# Designing a minibinder for a phosphotyrosine phosphatase domain

The target is a phosphotyrosine protein phosphatase I domain-containing protein from Actinomycetes.

Target sequence: MIVRQRILLFVCPHGAGKSRIAAAWFNGSAPPGWLATTAGITPQTEVSEHAPRLLAGTAVAELLDKAPPRPLTAVPGAAFTVAIDCPAEAVAPTVSWRLDNPGFDEAMGAELRTRAQDLAGLLGGEHSRSELEADRVIGPPDVEQATEVP

Starting binder sequence: SRQRRYFERVAELLEKNIDKFDDPEDRAFIRRFVSVVKNSPDDDPTLAALLKVMVHAMRSNPAQRKYLREAA

This is the structural model for those sequences.
């Protein structure tokens, strides 16, 4: 079977830290036909030291893209764009993530892992079955824990 | 489809109420969601995946989430 490659673009302010960590976790769980890459609004010169540090010892450490950070214009035609802690107007994203734990520590790494893995699961169709089943009874799920803590 | 009609109801409610969102990121997201719903053929799996992820994101936003319930 020939599977067309669709690009999921993670964007953060500099394209060097948050987006790189998210992309590594997504690519470790990506459904067939999806590949994550990254960009920055104002790309810095090199990948942040936080990215390899927060991925060290994980199953996805070797998936970290170490290429120099790139601008949005270097990644045309993404099928899905996630803006992480950066202005939606600068990115025109499909969805925006405002991290609860933006501080470049283990809590941020864990949050990016969870969000990226959830996104991979949604694109792989597992959450789609739950949504279709819920449509038969009463609209969207009533799960209290589906919301982020304010 | 039944799922598609649900997304259409959500889009209609969000569009009618877009001026109640003070956060420009909420307004940009709503405009994007409405555009995807209007341009998504029933059988396009890429656009269907976009809609599912966007609805999932709405569940994490209290101001937007209430329209998922109202559309149900």

All structures and binding changes here are computed predictions, unconfirmed by measurement.

## Mutant 1

How is Tyr6→Phe/Arg65→Glu predicted to affect complex formation? It is disfavoured in the prediction, so the starting binder remains the parent sequence.

Binder Tyr6, in helix 1, rests against target Pro140, while binder Arg65, in helix 4, has no stable target contact. The replacements remove a hydroxyl and reverse a charge, but the mutant cannot be placed reliably on the target, leaving the cause open.

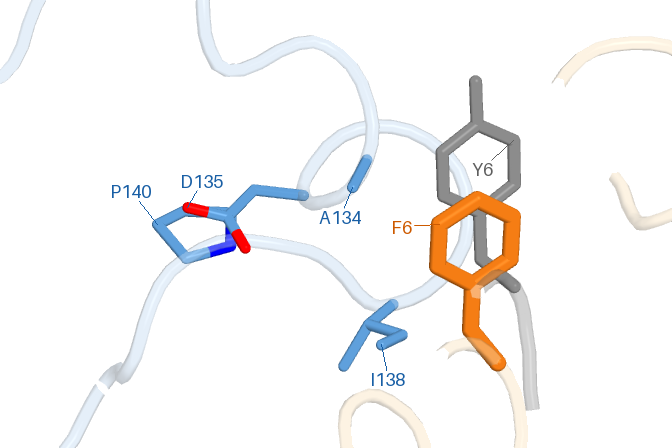
Tyr6→Phe, with the old side chain gray, the new one orange, and target residues including Ile138 and Pro140 blue. The close-ups each come from a single predicted structure, whose polar contacts are dashed; the text goes by what most predictions agree on, which may be fewer bonds.

## Mutant 2

What does Leu50→Ile/Lys52→Arg/Val53→Ala do to predicted affinity? It raises it greatly, and this mutant becomes the parent sequence.

All three replacements lie in binder helix 3. Ile50 keeps leucine's contact with target Phe80, and binder Arg52 grazes target Leu122 and Gly125, where lysine had no steady partner. Binder Val53 touched target Phe80, Leu119 and Leu123; alanine retains only Phe80. Elsewhere, binder Ala49 now meets target Leu123, and binder Arg32 lies against target Pro93 and hydrogen-bonds to its backbone.

A smaller side chain at 53 may let the helix settle better against this hydrophobic patch, although no replacement is tested alone.

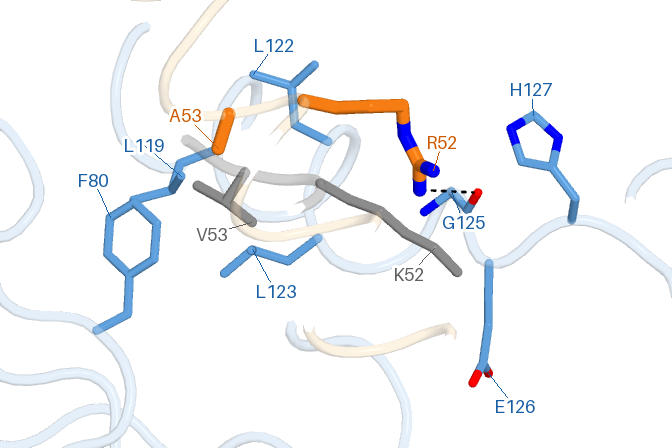
Val53→Ala and Lys52→Arg, with target Phe80, Leu119, Leu122, Leu123 and Gly125.

## Mutant 3

Is Arg2→Met/Ala72→Val predicted to improve on the parent sequence? No, the two are roughly equal, and the parent stays.

Binder Arg2 leans on target Ile138, a contact methionine gives up, while the binder's new terminal Val72 just reaches target Pro140. Binder Arg32 also loses a hydrogen bond to the backbone of target Ala92. These contacts may matter little, or their changes may offset one another.

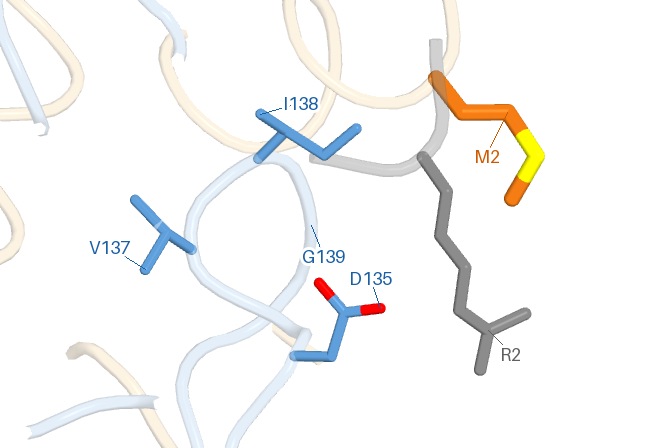
Arg2→Met, with target Asp135, Val137, Ile138 and Gly139.

## Mutant 4

Is Arg52→Lys/Leu68→Pro expected to keep, gain or lose binding? It is expected to keep it, and neither replacement is carried forward.

The binder adopts a different pose. Its residue 52, still positively charged, trades light contact with target Leu122 and Gly125 for packing against target Leu132. Binder Pro68 brushes target Pro141, where leucine had no lasting contact. Proline usually disrupts helices, but may be tolerated this close to the chain's end.

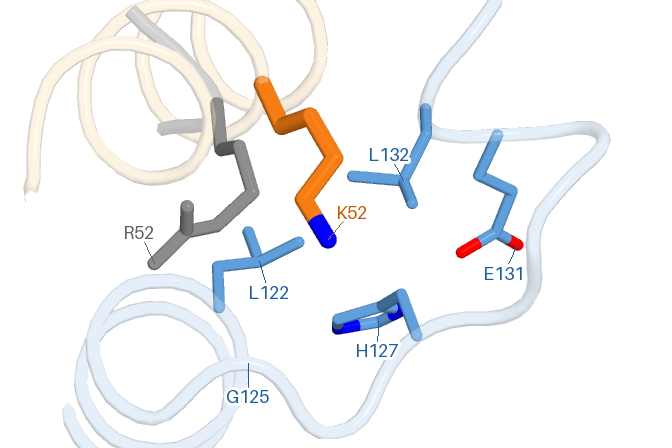
Arg52→Lys, with the old binder laid onto the new pose beside target Leu122, Gly125 and Leu132.

## Mutant 5

If Glu25→Asp/Val36→Arg/Ala57→Ser were the only difference from the parent sequence, would predicted binding remain the same? No, it would increase, and all three replacements are carried forward.

In binder helix 2, the shorter Asp25 keeps glutamate's packing and backbone hydrogen bond with target Ala88, but lacks its salt bridge to target Arg98. Binder Arg36 makes new, faint contacts with target Ala79 and Thr94. In helix 3, Ser57 sits against target Val95 as alanine did.

Binder Arg52 gains a hydrogen bond to the backbone of target Leu122, while binder Arg32 loses one to target Ala92. These mixed changes do not clearly explain the gain.

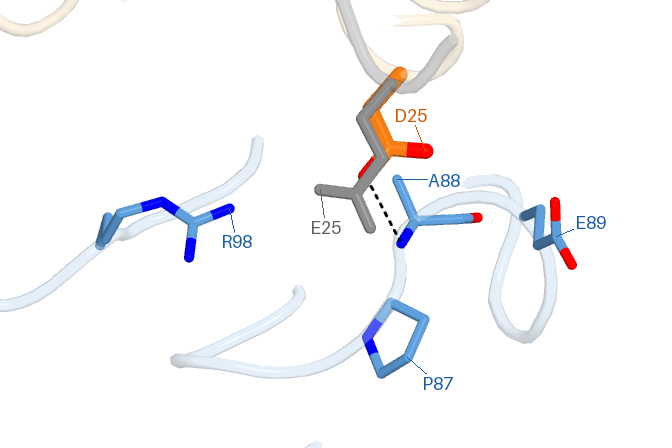
Glu25→Asp, with target Pro87, Ala88, Glu89 and Arg98.

## Mutant 6

What outcome would you predict for complex formation with Pro24→Lys/Ala48→Arg? It is predicted to be strongly disfavoured, so the parent sequence stands.

Neither binder Pro24, early in helix 2, nor Ala48, in helix 3, touches the target consistently, yet the mutant has no dependable pose. The contacts cannot explain this; added positive charge, extra bulk or altered helix geometry might contribute.

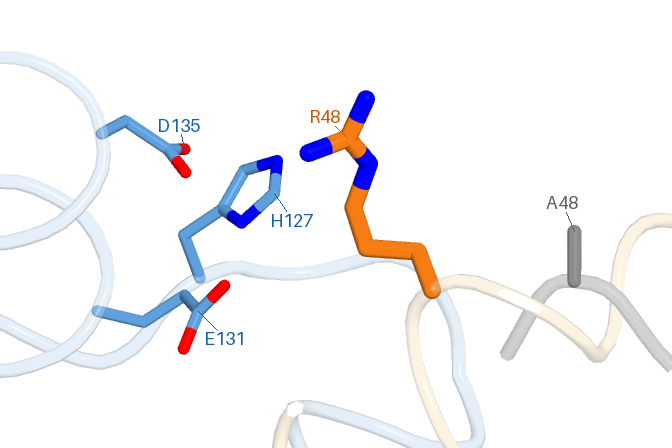
Ala48→Arg, with the mutant laid onto the parent's pose beside target His127, Glu131 and Asp135.

## Mutant 7

What does Gln3→Glu/Arg4→Trp/Ser35→Glu do to computed affinity? Nothing meaningful; it holds steady, and the parent sequence is retained.

Binder Gln3 hydrogen-bonds to target Asp135, whereas glutamate, itself acidic, finds no steady partner. Binder positions 4 and 35 lack stable contacts before and after. The pose shifts, and binder Arg52 loses its bond to the backbone of target Leu122, suggesting that neither hydrogen bond is essential.

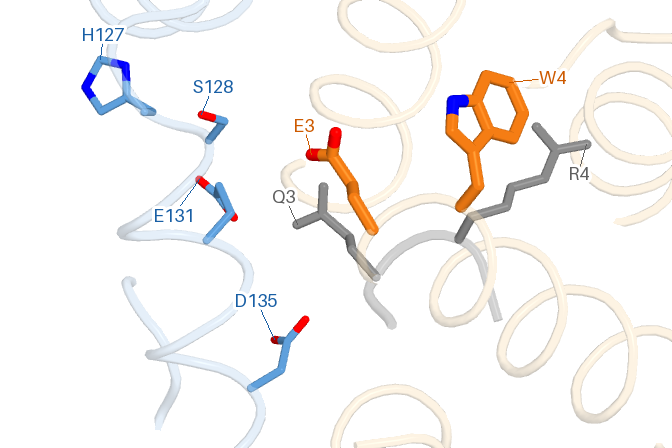
Gln3→Glu and Arg4→Trp, with target His127, Ser128, Glu131 and Asp135.

## Mutant 8

Is Arg2→Lys/His56→Leu predicted to bind the target more strongly? No, it appears to bind far more weakly and is set aside.

Binder Arg2 has no regular contact in this parent, but His56, in helix 3, lies against target Leu122. No reliable bound arrangement emerges for the mutant. Although leucine seems a natural partner for another leucine, histidine's flat, polar ring may fit this site better. An effect from position 2 cannot be excluded.

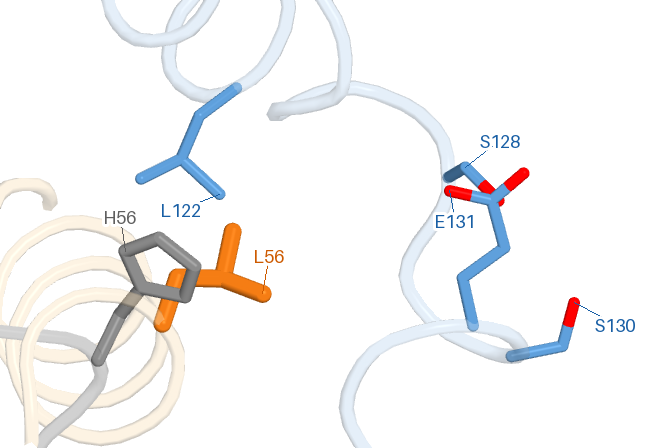
His56→Leu, with target Leu122, Ser128, Ser130 and Glu131.

## Mutant 9

Is Phe29→Leu/Lys66→Glu a predicted improvement on the parent sequence? No, it is a large step backward, and the parent stays.

Binder Phe29, in helix 2, lightly touches target Thr94 and Val95, while binder Lys66, in helix 4, has no steady partner. The mutant's placement is uncertain. The aromatic ring may support the interface or the binder's fold more than its light contacts suggest, though the charge reversal could also matter.

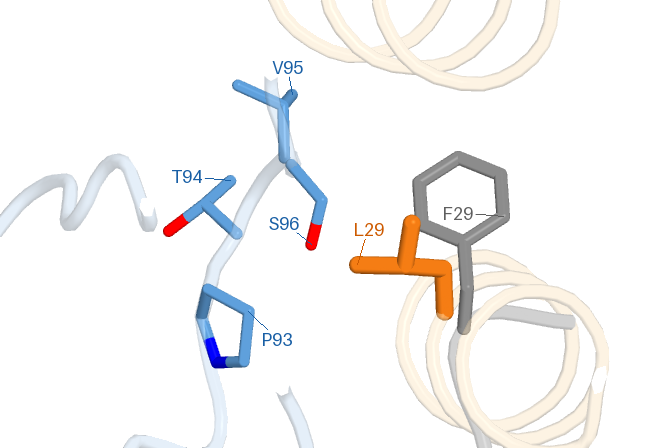
Phe29→Leu, with the mutant laid onto the parent's pose beside target Pro93, Thr94, Val95 and Ser96.

## Mutant 10

Should we expect Gln3→Tyr/Asp25→Val/Arg69→Val to keep, gain or lose binding? A large loss is expected, and nothing is carried forward.

At binder position 3, tyrosine exchanges the hydrogen bond to target Asp135 for one to the backbone of target Glu131, and lies against target Glu131, Ala134 and Asp135. Binder Val25 still touches target Ala88 but loses the hydrogen bond to its backbone. Binder position 69 remains without a stable contact.

Losing the polar group at 25 may outweigh the added packing, but the effects are not separated.

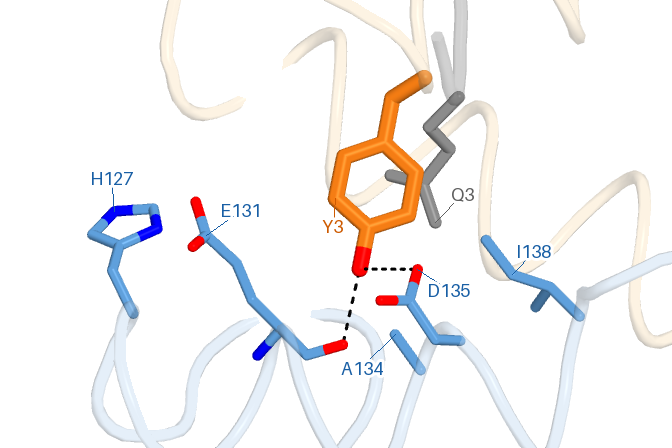
Gln3→Tyr, with target Glu131, Ala134 and Asp135.

## Mutant 11

With Gln3→Leu/Ile50→Glu/Arg52→Lys as the only difference, would modelled binding remain the same? No, it would fall sharply, so the parent sequence is kept.

Binder Ile50 nestles against Trp34 and Phe80 on the target's strands; glutamate touches target Phe80 and Thr94 instead. Binder positions 3 and 52 give up hydrogen bonds to target Asp135 and Leu122, respectively, and both now meet target Leu132. Binder Arg32 also loses contact with target Ala92, and binder Thr46 with target Arg6.

A plausible cost is the carboxylate at 50, which must shed water to sit on an aromatic surface.

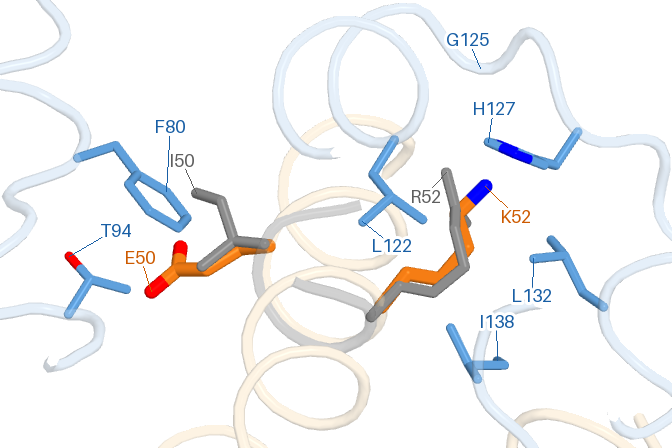
Arg52→Lys and Ile50→Glu, with target Phe80, Thr94, Leu122 and Leu132.

## Mutant 12

Is Gln3→Glu/Ala28→Leu predicted to bind more strongly? Yes, it appears to, and it becomes the parent sequence.

In binder helix 2, Leu28 reaches target Ala88, where alanine made no steady contact. Binder Glu3 loses glutamine's bond to target Asp135 and only skims target Leu132. As the pose shifts, binder Arg32 loses its hydrogen bond to target Pro93, and binder Arg52 switches from hydrogen bonding to packing with target Leu122.

Gln3→Glu also appears in the neutral mutant 7, which hints that the new hydrophobic contact helps, but neither mutant isolates a replacement.

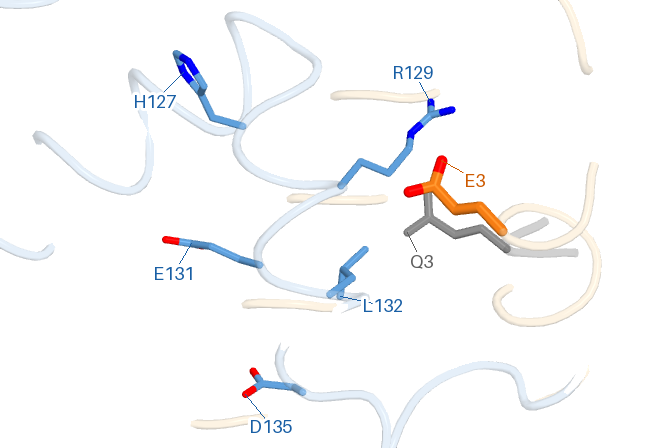
Gln3→Glu, with target Glu131, Leu132 and Asp135.

## Mutant 13

How should Arg2→Lys/Arg5→Pro/Phe29→Val affect complex formation? It is predicted to be heavily disfavoured, leaving the parent sequence unchanged.

Binder Phe29 sits against target Thr94 and Val95, whereas valine merely grazes target Thr94 and Ser96. Binder positions 2 and 5 have no stable contacts either way. The shifted pose brings binder Asp25 against target Pro87 and restores the bond from binder Arg32 to target Pro93.

As in mutant 9, shrinking residue 29 may leave a gap, although proline could also disturb helix 1.

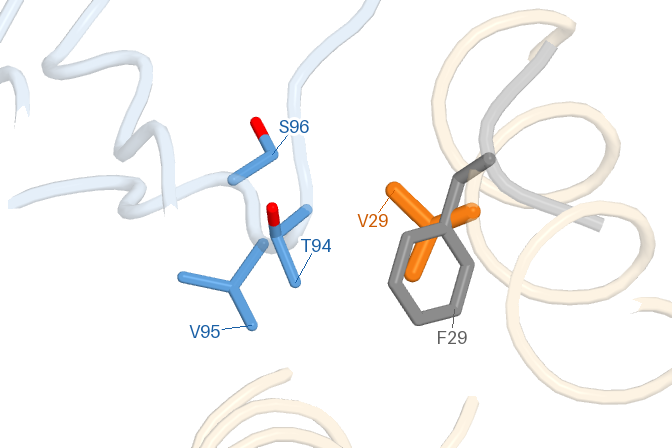
Phe29→Val, with target Thr94, Val95 and Ser96.

## Mutant 14

What does Tyr6→Phe/Asp25→Glu/Ile50→Met do to predicted affinity? It lowers it greatly, and the mutant is dropped.

In this parent, binder Asp25 forms a salt bridge with target Arg98, besides packing and hydrogen bonding with target Ala88. Glutamate preserves all of this. Binder Met50 likewise keeps target Trp34 and Phe80, while binder position 6 moves its slight contact from target Ile138 to Gly139.

The pose shifts, but such similar contacts do not explain the loss. The longer, more flexible side chains at 25 and 50 may fit less well.

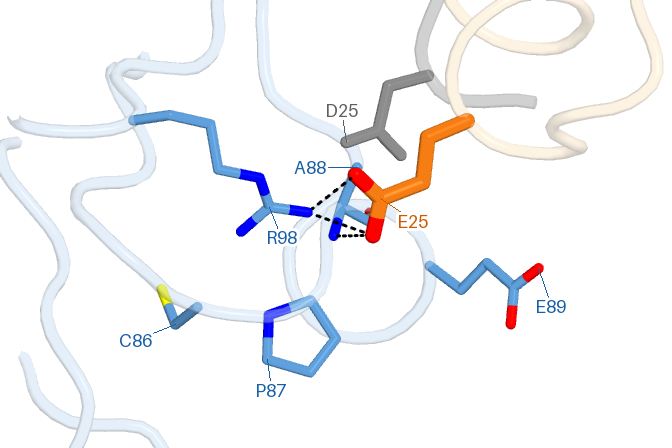
Asp25→Glu, with target Pro87, Ala88, Glu89 and Arg98.

## Mutant 15

Is Asp25→Glu/Phe29→Ala/Ala53→Val predicted to improve on the parent sequence? No, it is a major step backward, and the parent remains.

Binder Glu25 keeps the salt bridge to target Arg98 but loses target Ala88. Binder Ala29 loses target Val95 and scarcely reaches Thr94. Binder Val53 adds target Leu119 to alanine's contacts with Phe80 and Leu122.

In the shifted pose, binder Ile50 exchanges target Trp34 for Thr94, and binder Leu28 and Thr46 leave target Ala88 and Arg6, although binder Arg52 regains its bond to target Leu122. Less bulk at 29 and more at 53 may together unseat the helices.

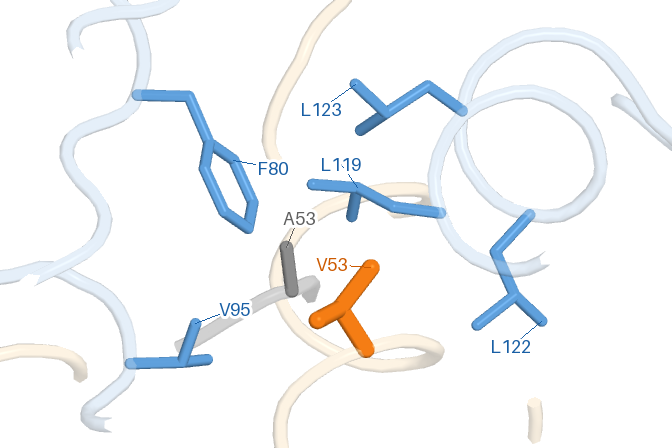
Ala53→Val, with target Phe80, Val95, Leu119, Leu122 and Leu123.

## Mutant 16

Is Asp25→Ser/Ala49→Phe/Ile50→Gln expected to keep, gain or lose binding? It is expected to lose a great deal, and is not adopted.

In the parent, binder Asp25 engages target Ala88 and Arg98, binder Ala49 meets target Leu123, and binder Ile50 rests on target Trp34 and Phe80. The mutant yields no trustworthy pose. Serine removes a charge, phenylalanine may crowd a close contact, and glutamine brings a polar group to an aromatic patch; any could contribute.

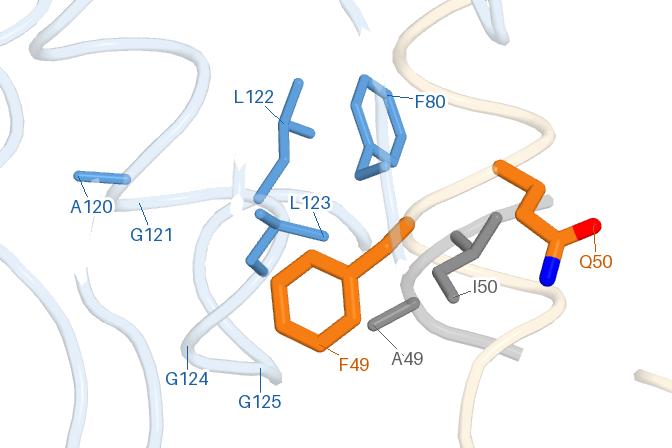
Ile50→Gln and Ala49→Phe, with the mutant laid onto the parent's pose beside target Phe80, Leu122 and Leu123.

## What this target wants from a binder

Mutant 12 is the best design overall, with a confidently modelled interface and far better predicted binding than the start. It carries Gln3→Glu/Glu25→Asp/Ala28→Leu/Val36→Arg/Leu50→Ile/Lys52→Arg/Val53→Ala/Ala57→Ser.

Final binder sequence: SRERRYFERVAELLEKNIDKFDDPDDRLFIRRFVSRVKNSPDDDPTLAAILRAMVHSMRSNPAQRKYLREAA

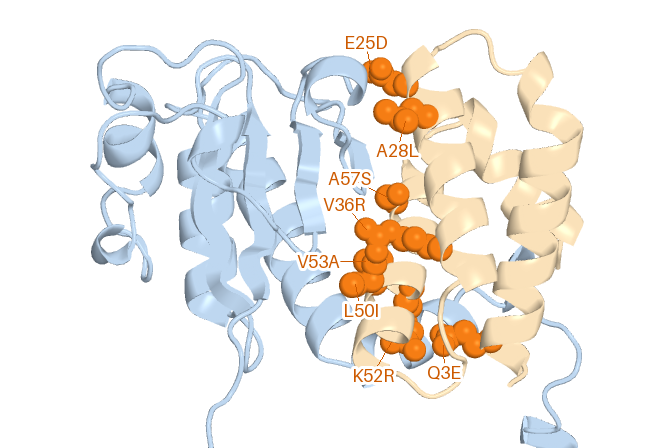
The whole final complex, with the target pale blue, the binder pale orange and side chains that differ from the start as orange spheres.

The predictions favour an interface carried by binder helices 2 and 3, though each preference is inferred from grouped replacements. In and just before helix 2, they favour acidic Asp23 and Asp25 facing target Arg98, hydrophobic Leu28 against target Ala88, and aromatic Phe29 over target Thr94 and Val95. Binder Arg32 adds packing with target Ala92.

On helix 3, they favour branched, hydrophobic Ile50 against target Trp34 and Phe80, flanked by small side chains: binder Ala49 at target Leu123, and binder Ala53 at target Phe80 and Leu122. Binder Arg52 and His56 also meet target Leu122, while binder Thr46 rests on target Arg6, and binder Met54 and Ser57 on target Val95.

The predictions argue against shrinking binder residue 29, removing the acid at 25, placing polar or more flexible side chains at 50, adding bulk at 48, 49 or 53, and exchanging His56 for leucine. They appear to favour a close fit of these two helices over extra contacts from the binder's ends.